Mutating a nanobody against a bacterial copper chaperone

The target was a copper chaperone, or possibly one domain of it, from a Nitrospirota bacterium: MKEDTLKIEGLHCGHCTALVKRSLEITKGVESAEVTLKSVKVAYDENLASREDLEAAITRFGYKVTSRRGHEPI

The starting design was a 122-residue nanobody (VHH): QVQLQESGGGLVQAGGSLRLSCAASGNTSSIPIMGWYRQAPGKEREFVAGILEDGLPAYADSVKGRFTISRDNAKNTVYLQMNSLKPEDTAVYYCAVWLRPSRSLRTVPVYWGQGTQVTVSS

Structure prediction before any mutation:
């Protein structure tokens, strides 16, 4: 069980956060998701879901993932 | 396990309206997300609108305020009301549904319609 935070762009309303949250929740291996206009915090089983699966759940609706970890990039 | 039937496309003048429908049949007891995508010639498919089981909608910025998504859970049907149509809305429109994964599925099951053409003339 792992927890990642991803930075996101393109969300402008609370309904958009609900769409992304639901998309993550129906992804196999995702236990929970916390979505704001700028970030996603997701708890998941890394044996069932990859980082790519999490990103796909967000990007299928035209939103962008702009950071991979939520800590300072190099 | 899910079949999608789209209808309602056609040719319309700029400023006009169309209403798209997509009925889902088969194993449809729970459809968490239904939505619409579109693809213009030579372009990538893009998200247009999505709607949750409880009716909460979300829209791409390019259609917000002009398009309204709705669903009828009793009929497992999603609708897209398209108003104030522009030539740039010309595309093949696809409905899509995302189902809850089962124990045997590794990814979210997604099903797509065959598409319906919308052409907006100026």
């Amino acid at each position: 069980m792992k927890e990642d935070t991803l930075k996101i762009e393109g969300l402008h309303c609370g309904h958009c956060t609900a769409l992304v949250k639901r998309s993550l929740e129906i992804t196999k291996g995702v236990e929970s998701a916390e979505v704001t206009l700028k970030s996603v915090k997701v708890a998941y089983d890394e044996n069932l879901a990859s980082r790519e699966d999490l990103e796909a759940a967000i990007t299928r609706f035209g939103y962008k993932v702009t950071s991979r970890r939520g800590h300072e990039p190099i | 396990q899910v079949q999608l039937q789209e209808s309602g496309g056609g040719l319309v003048q700029a400023g006009g309206s169309l209403r798209l429908s997509c009925a889902a049949s088969g194993n449809t007891s729970s459809i968490p997300i239904m939505g619409w995508y579109r693809q213009a010639p030579g372009k990538e498919r893009e998200f247009v609108a999505g709607i949750l089981e409880d009716g909460l909608p979300a829209y791409a910025d390019s259609v917000k305020g002009r398009f309204t998504i709705s669903r009828d859970n009793a009929k497992n049907t999603v609708y897209l009301q398209m108003n104030s149509l522009k030539p740039e809305d010309t595309a093949v429109y696809y409905c899509a549904v995302w189902l809850r994964p089962s124990r045997s599925l590794r990814t979210v099951p997604v099903y797509w319609g065959q598409g319906t053409q919308v052409t907006v003339s100026s």

The site centred on a target helix bearing C16, A18, L19, R22, S23 and I26, flanked by loop residues H12, H15 and K28 and by helical R60 and F61. The nanobody's CDR1 and CDR2 covered the central helix, its framework residues Y37 and F47 reached R60 and F61, and CDR3 extended to K28. Both chains are numbered sequentially, without an antibody numbering scheme.

Every structure and effect on binding described here was computed, not measured. Each mutation was made in the binder and judged against the working design, the best one up to that point.

1. S104G removed a CDR3 side chain that only grazed target K28. The mutation was predicted to be harmless. Glycine kept no steady contact, and binder R103 lost its backbone hydrogen bond to K28, which was apparently dispensable. The starting design was retained.

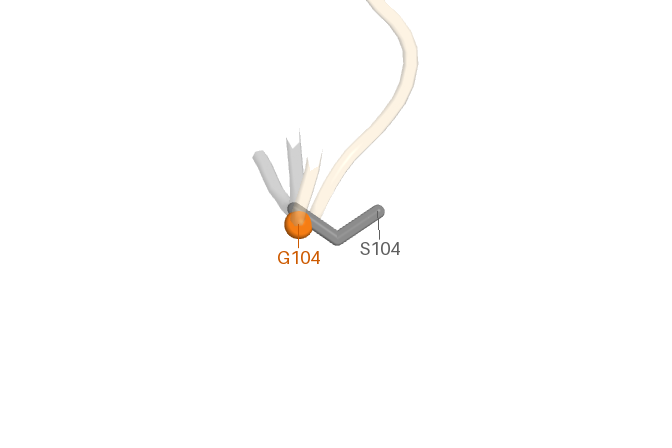
S104G, with no target residue near enough to draw; close-ups show the old side chain in gray, the new in orange and target residues in blue. The close-ups each come from a single predicted structure, whose polar contacts are dashed; the text follows the consensus of the predictions, so the two can differ.

2. A58M lengthened a CDR2 residue that rested against target C16 and L19. This design was expected to be a far weaker binder and was dropped. It could not be placed on the target with confidence, plausibly because methionine did not fit the space that alanine filled.

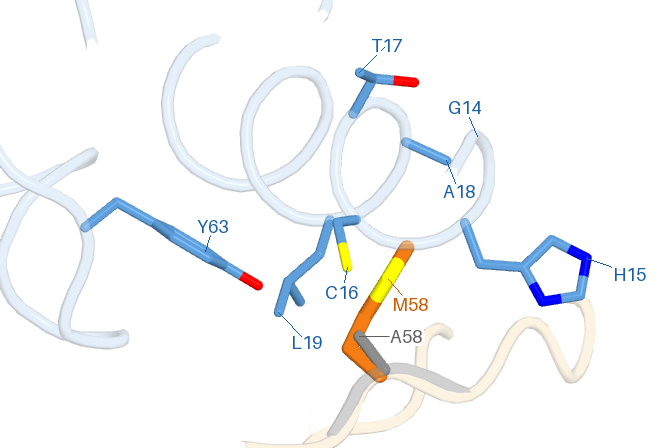
A58M laid onto the earlier design's pose, with target H15, C16, L19, Y63 and their neighbours.

3. L105W put a large aromatic ring in CDR3, where leucine had brushed target K28. Predicted affinity hardly moved, and leucine stayed. Tryptophan also just brushed K28, while binder P101 lost its packing there. The added bulk seemed to find no surface to cover.

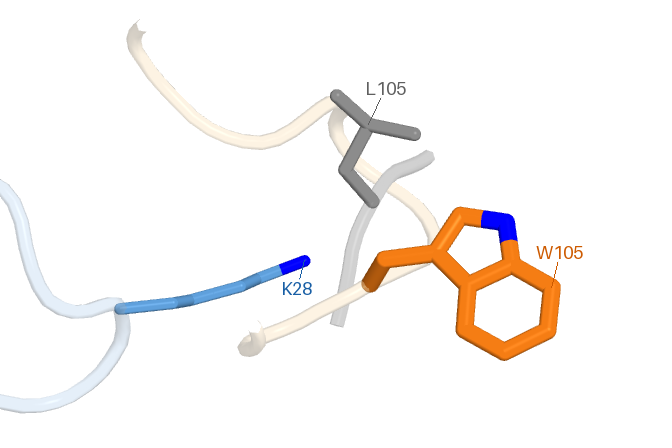
L105W beside target K28.

4. W98F shrank the CDR3 ring that lay against target R60 and F61. The mutation was expected to enhance affinity and entered the working design. Phenylalanine kept both partners, and binder L56 gained contact with target A18. The smaller ring may have let the nanobody settle more closely while still covering F61 and the aliphatic part of R60.

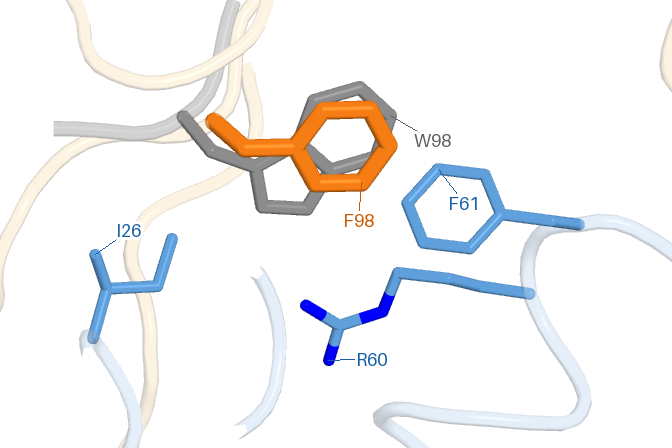
W98F with target I26, R60 and F61.

5. L56V shortened a CDR2 side chain lying on target H15 and A18. It was predicted to be neutral and was not kept. Valine held H15 but no longer reached A18, and binder A58 shifted from target H15 to C16. The A18 contact therefore seemed to contribute little.

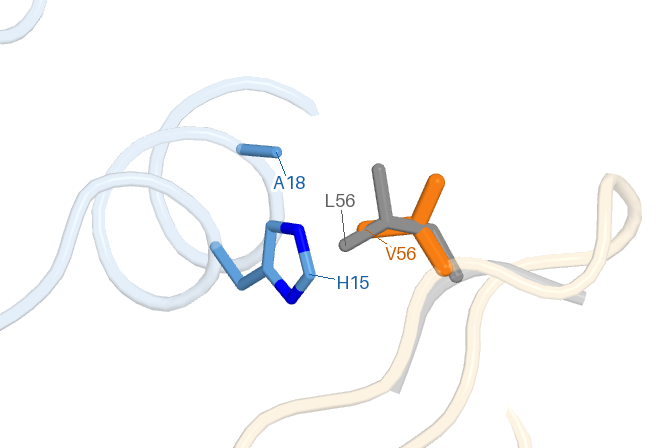
L56V with target H15 and A18.

6. I33V took a methyl group from a CDR1 residue seated against target L19, R22 and S23. The result was expected to be a weaker binder, so isoleucine remained. Valine touched target F61 instead, and binder A58 lost contact with target H15. Isoleucine's extra reach was probably needed to pack against the central helix.

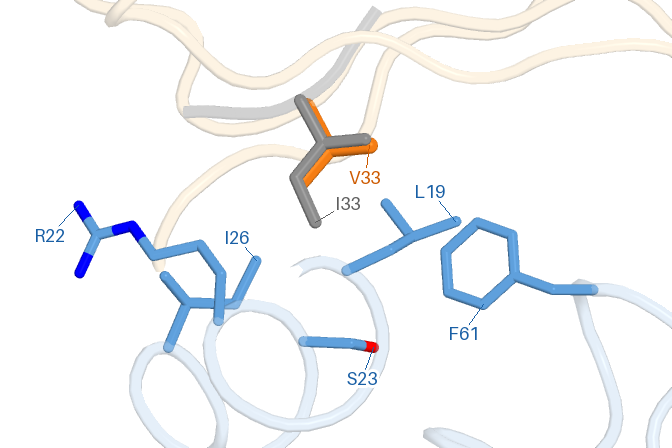
I33V among target L19, R22, S23, I26 and F61.

7. E53D shortened the CDR2 acid that formed a salt bridge with target R22. No real change in affinity was expected, and glutamate was retained. Aspartate kept the bridge, while binder A58 again moved from target H15 to C16. The flexible arginine could presumably meet a carboxylate at either length.

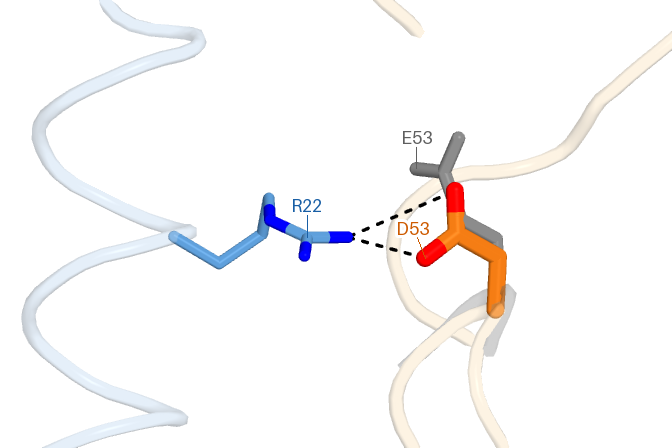
E53D opposite target R22.

8. L105I altered the branching of a CDR3 residue whose backbone, in the working design, hydrogen-bonded to target K28. This was predicted to be harmless but was not adopted. Isoleucine lost the bond and made only glancing contact. Together with L105W, the result suggested a tolerant position.

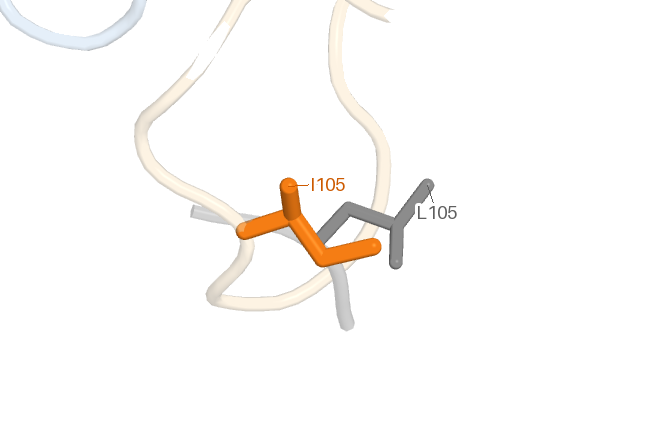
L105I, with no target residue close enough to be drawn.

9. P57T replaced a CDR2 proline whose backbone hydrogen-bonded to target H15. The mutation was expected to reduce affinity and was discarded. Threonine lost the bond and scarcely met H15. Proline restricts backbone rotation, so it may have held this segment in a shape that fitted the target loop.

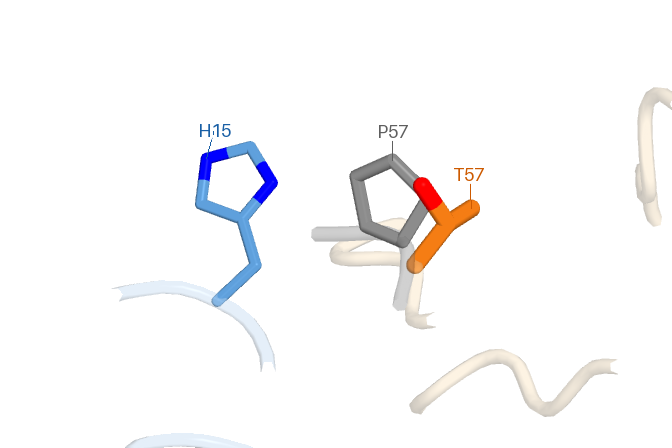
P57T next to target H15.

10. P109E introduced an acid at a CDR3 position with no steady target contact. The design was expected to be a much stronger binder and became the working design. Glutamate made no steady contact either, but the loop's interactions changed. Binder R100 moved away from the like charge of target R22 and hydrogen-bonded to the backbone of target E25. Binder T107 packed against target K28 and formed a backbone-to-backbone hydrogen bond with it, while binder R103 and L105 lost their bonds to K28. Removing proline may have freed CDR3 to lie more favourably, although the new charge could also have contributed.

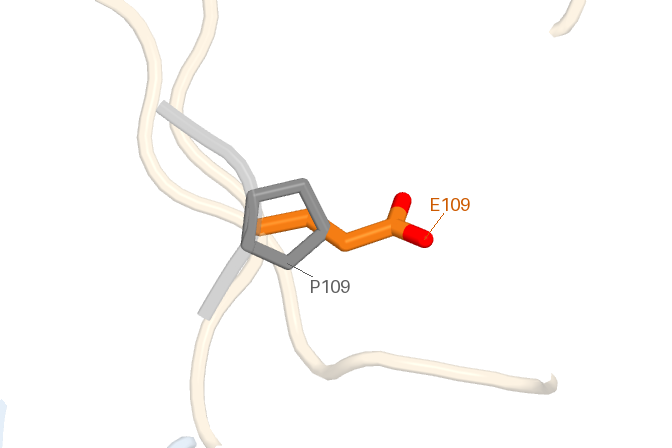
P109E, with no target residue within drawing range.

11. T107G removed a CDR3 side chain from a residue that touched target K28 and D53 and hydrogen-bonded to both. Affinity was expected to stay about level, and threonine was kept. The backbone bond to K28 survived. Binder R106 formed a salt bridge with target D53, binder R103 bonded to K28 again, and binder V108 met target T27, perhaps offsetting the loss.

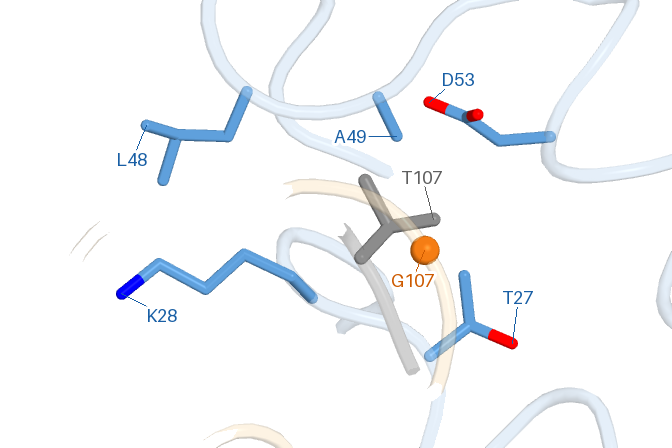
T107G with target T27, K28, L48, A49 and D53.

12. L52I moved the branch point of a CDR2 side chain that covered target A18, L19 and R22. It was predicted to be helpful and joined the working design. Isoleucine kept L19 and R22 but left A18. Binder D61 now packed against target H12, and binder K64 hydrogen-bonded to that histidine's backbone. Binder P57 traded its hydrogen bond to target H15 for packing, so that bond was apparently not essential. A small adjustment against the helix may have improved the fit around H12.

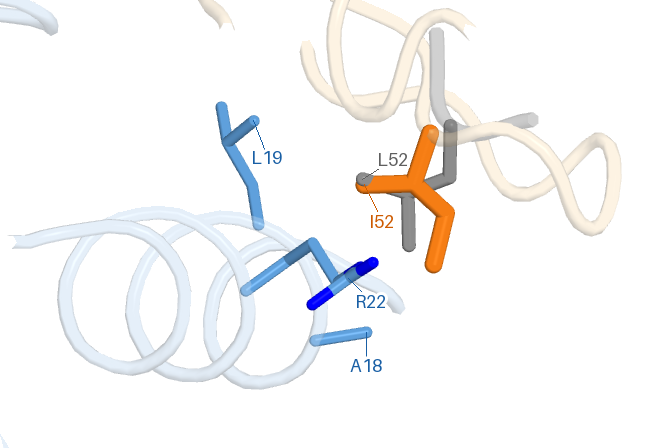
L52I with target A18, L19 and R22.

13. T107G was tried in the new working design, where threonine still lay against target K28 and D53. It was again predicted to be neutral and was left out. The backbone bond to K28 persisted, although binder S104 lost its own. Binder R106 engaged target D53 and the backbone of target L48, and binder V108 touched target T27. Neighbours once more appeared to compensate for the missing side chain.

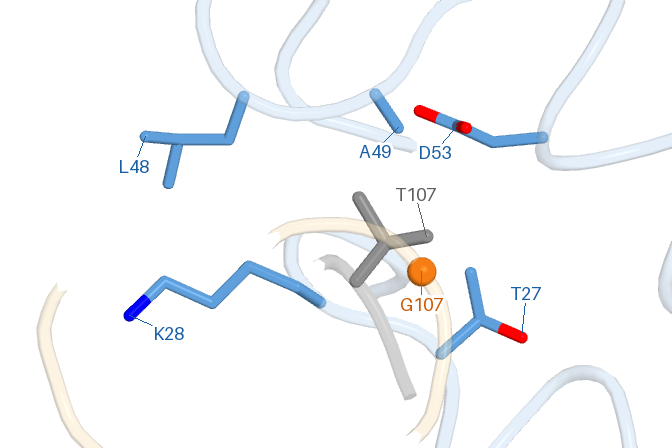
T107G in the later design, with target T27, K28, L48, A49 and D53.

14. L99R placed a positive charge in CDR3, where leucine made marginal contact with target I26. The design was expected to bind about as well as before and was not carried forward. Arginine remained equally peripheral. Binder R100, which had returned to the vicinity of target R22, left it and bonded to the backbone of target T27, while binder T107 lost its packing against target K28. These shifts may have cancelled out.

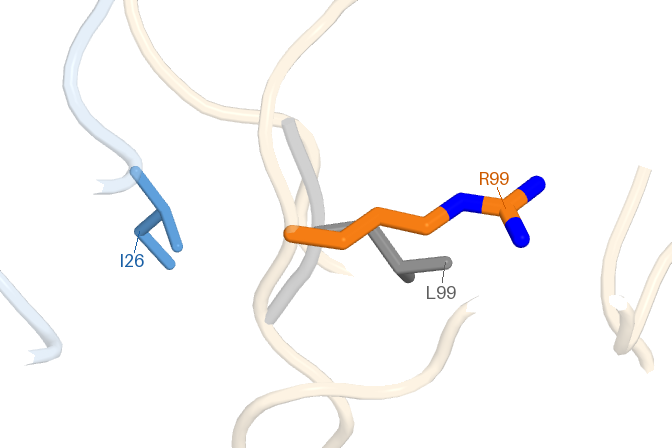
L99R near target I26.

15. A58G removed the CDR2 methyl group that sat against target C16 and L19. This was predicted to be harmful, and alanine stayed. Glycine only skimmed target C16, L19 and Y63. Considered alongside A58M, the result pointed to a shallow space that a methyl group filled well.

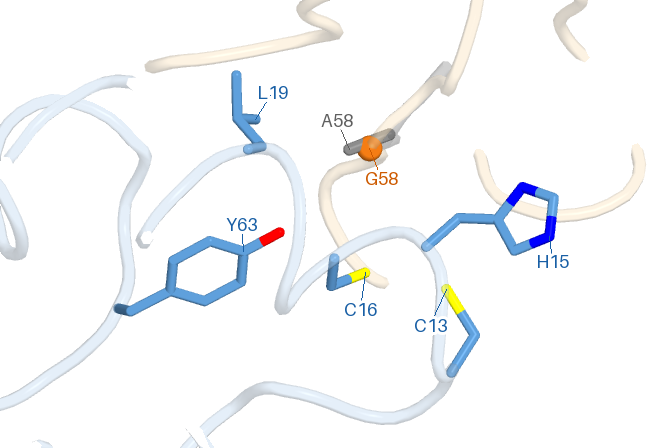
A58G with target C13, H15, C16, L19 and Y63.

16. P32F substituted an aromatic ring for the CDR1 proline that contacted target R22 and I26. The mutation was expected to reduce affinity sharply and was rejected. No reliable bound arrangement emerged, so the cause was uncertain. The ring may have collided with the helix, or CDR1 may have lost its shape without proline.

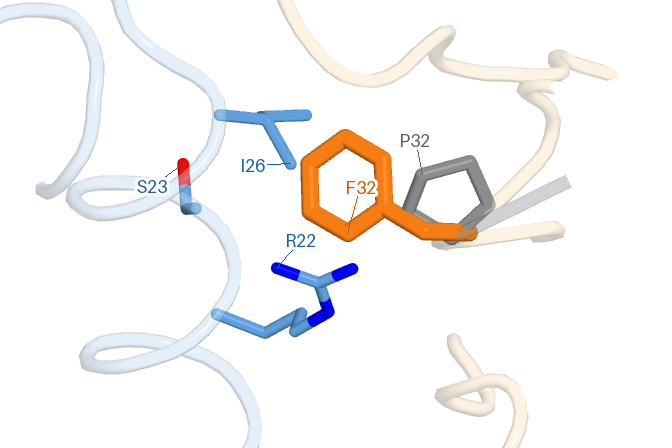
P32F laid onto the earlier design's pose, with target R22, S23 and I26.

17. P101S exchanged a CDR3 proline resting on target K28 for a small polar residue. It was predicted to be harmless, and the working design stood. Serine touched K28 only lightly. Binder R103 replaced S104 as a backbone partner of K28, and binder T107 and V108 gained contact with target T27. The loop seemed to have several comparable ways of holding this edge.

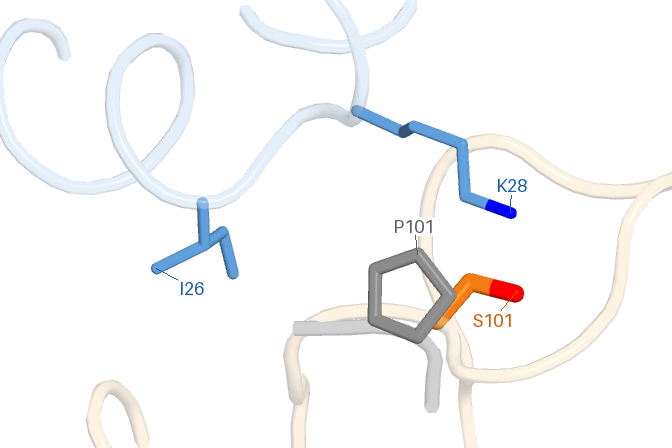
P101S with target I26 and K28.

The best design carried L52I/W98F/P109E. It had a confidently modelled interface and was expected to be a far stronger binder than the start. Its sequence was: QVQLQESGGGLVQAGGSLRLSCAASGNTSSIPIMGWYRQAPGKEREFVAGIIEDGLPAYADSVKGRFTISRDNAKNTVYLQMNSLKPEDTAVYYCAVFLRPSRSLRTVEVYWGQGTQVTVSS

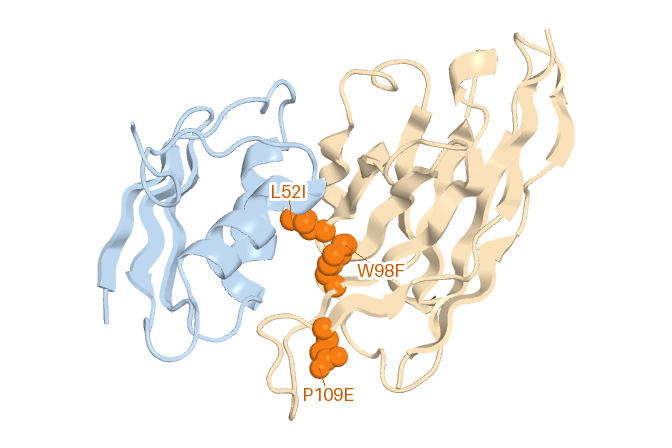
The final complex, with the target in pale blue, the binder in pale orange and the side chains that differ from the start as orange spheres.

Against this target, the predictions favoured closely fitted nonpolar side chains along the central helix: proline at binder position 32 against R22 and I26, isoleucine at 33 and 52 against L19 and R22, and alanine at 58 against C16 and L19. They also favoured proline at 57 beside target H15, and phenylalanine over tryptophan at 98 against target R60 and F61. Either acid at binder position 53 could pair with target R22. Binder Y37, F47, D61 and K64 completed the framework contacts but were never varied.

In CDR3, the predictions strongly favoured glutamate over proline at 109, apparently by an indirect route that let the backbone at 107 pair with target K28. The mutations tried at binder positions 56, 99, 101, 104, 105 and 107 made little predicted difference. The changes to avoid were added bulk at 32 or 58, shorter side chains at 33 or 58, and threonine in place of proline at 57.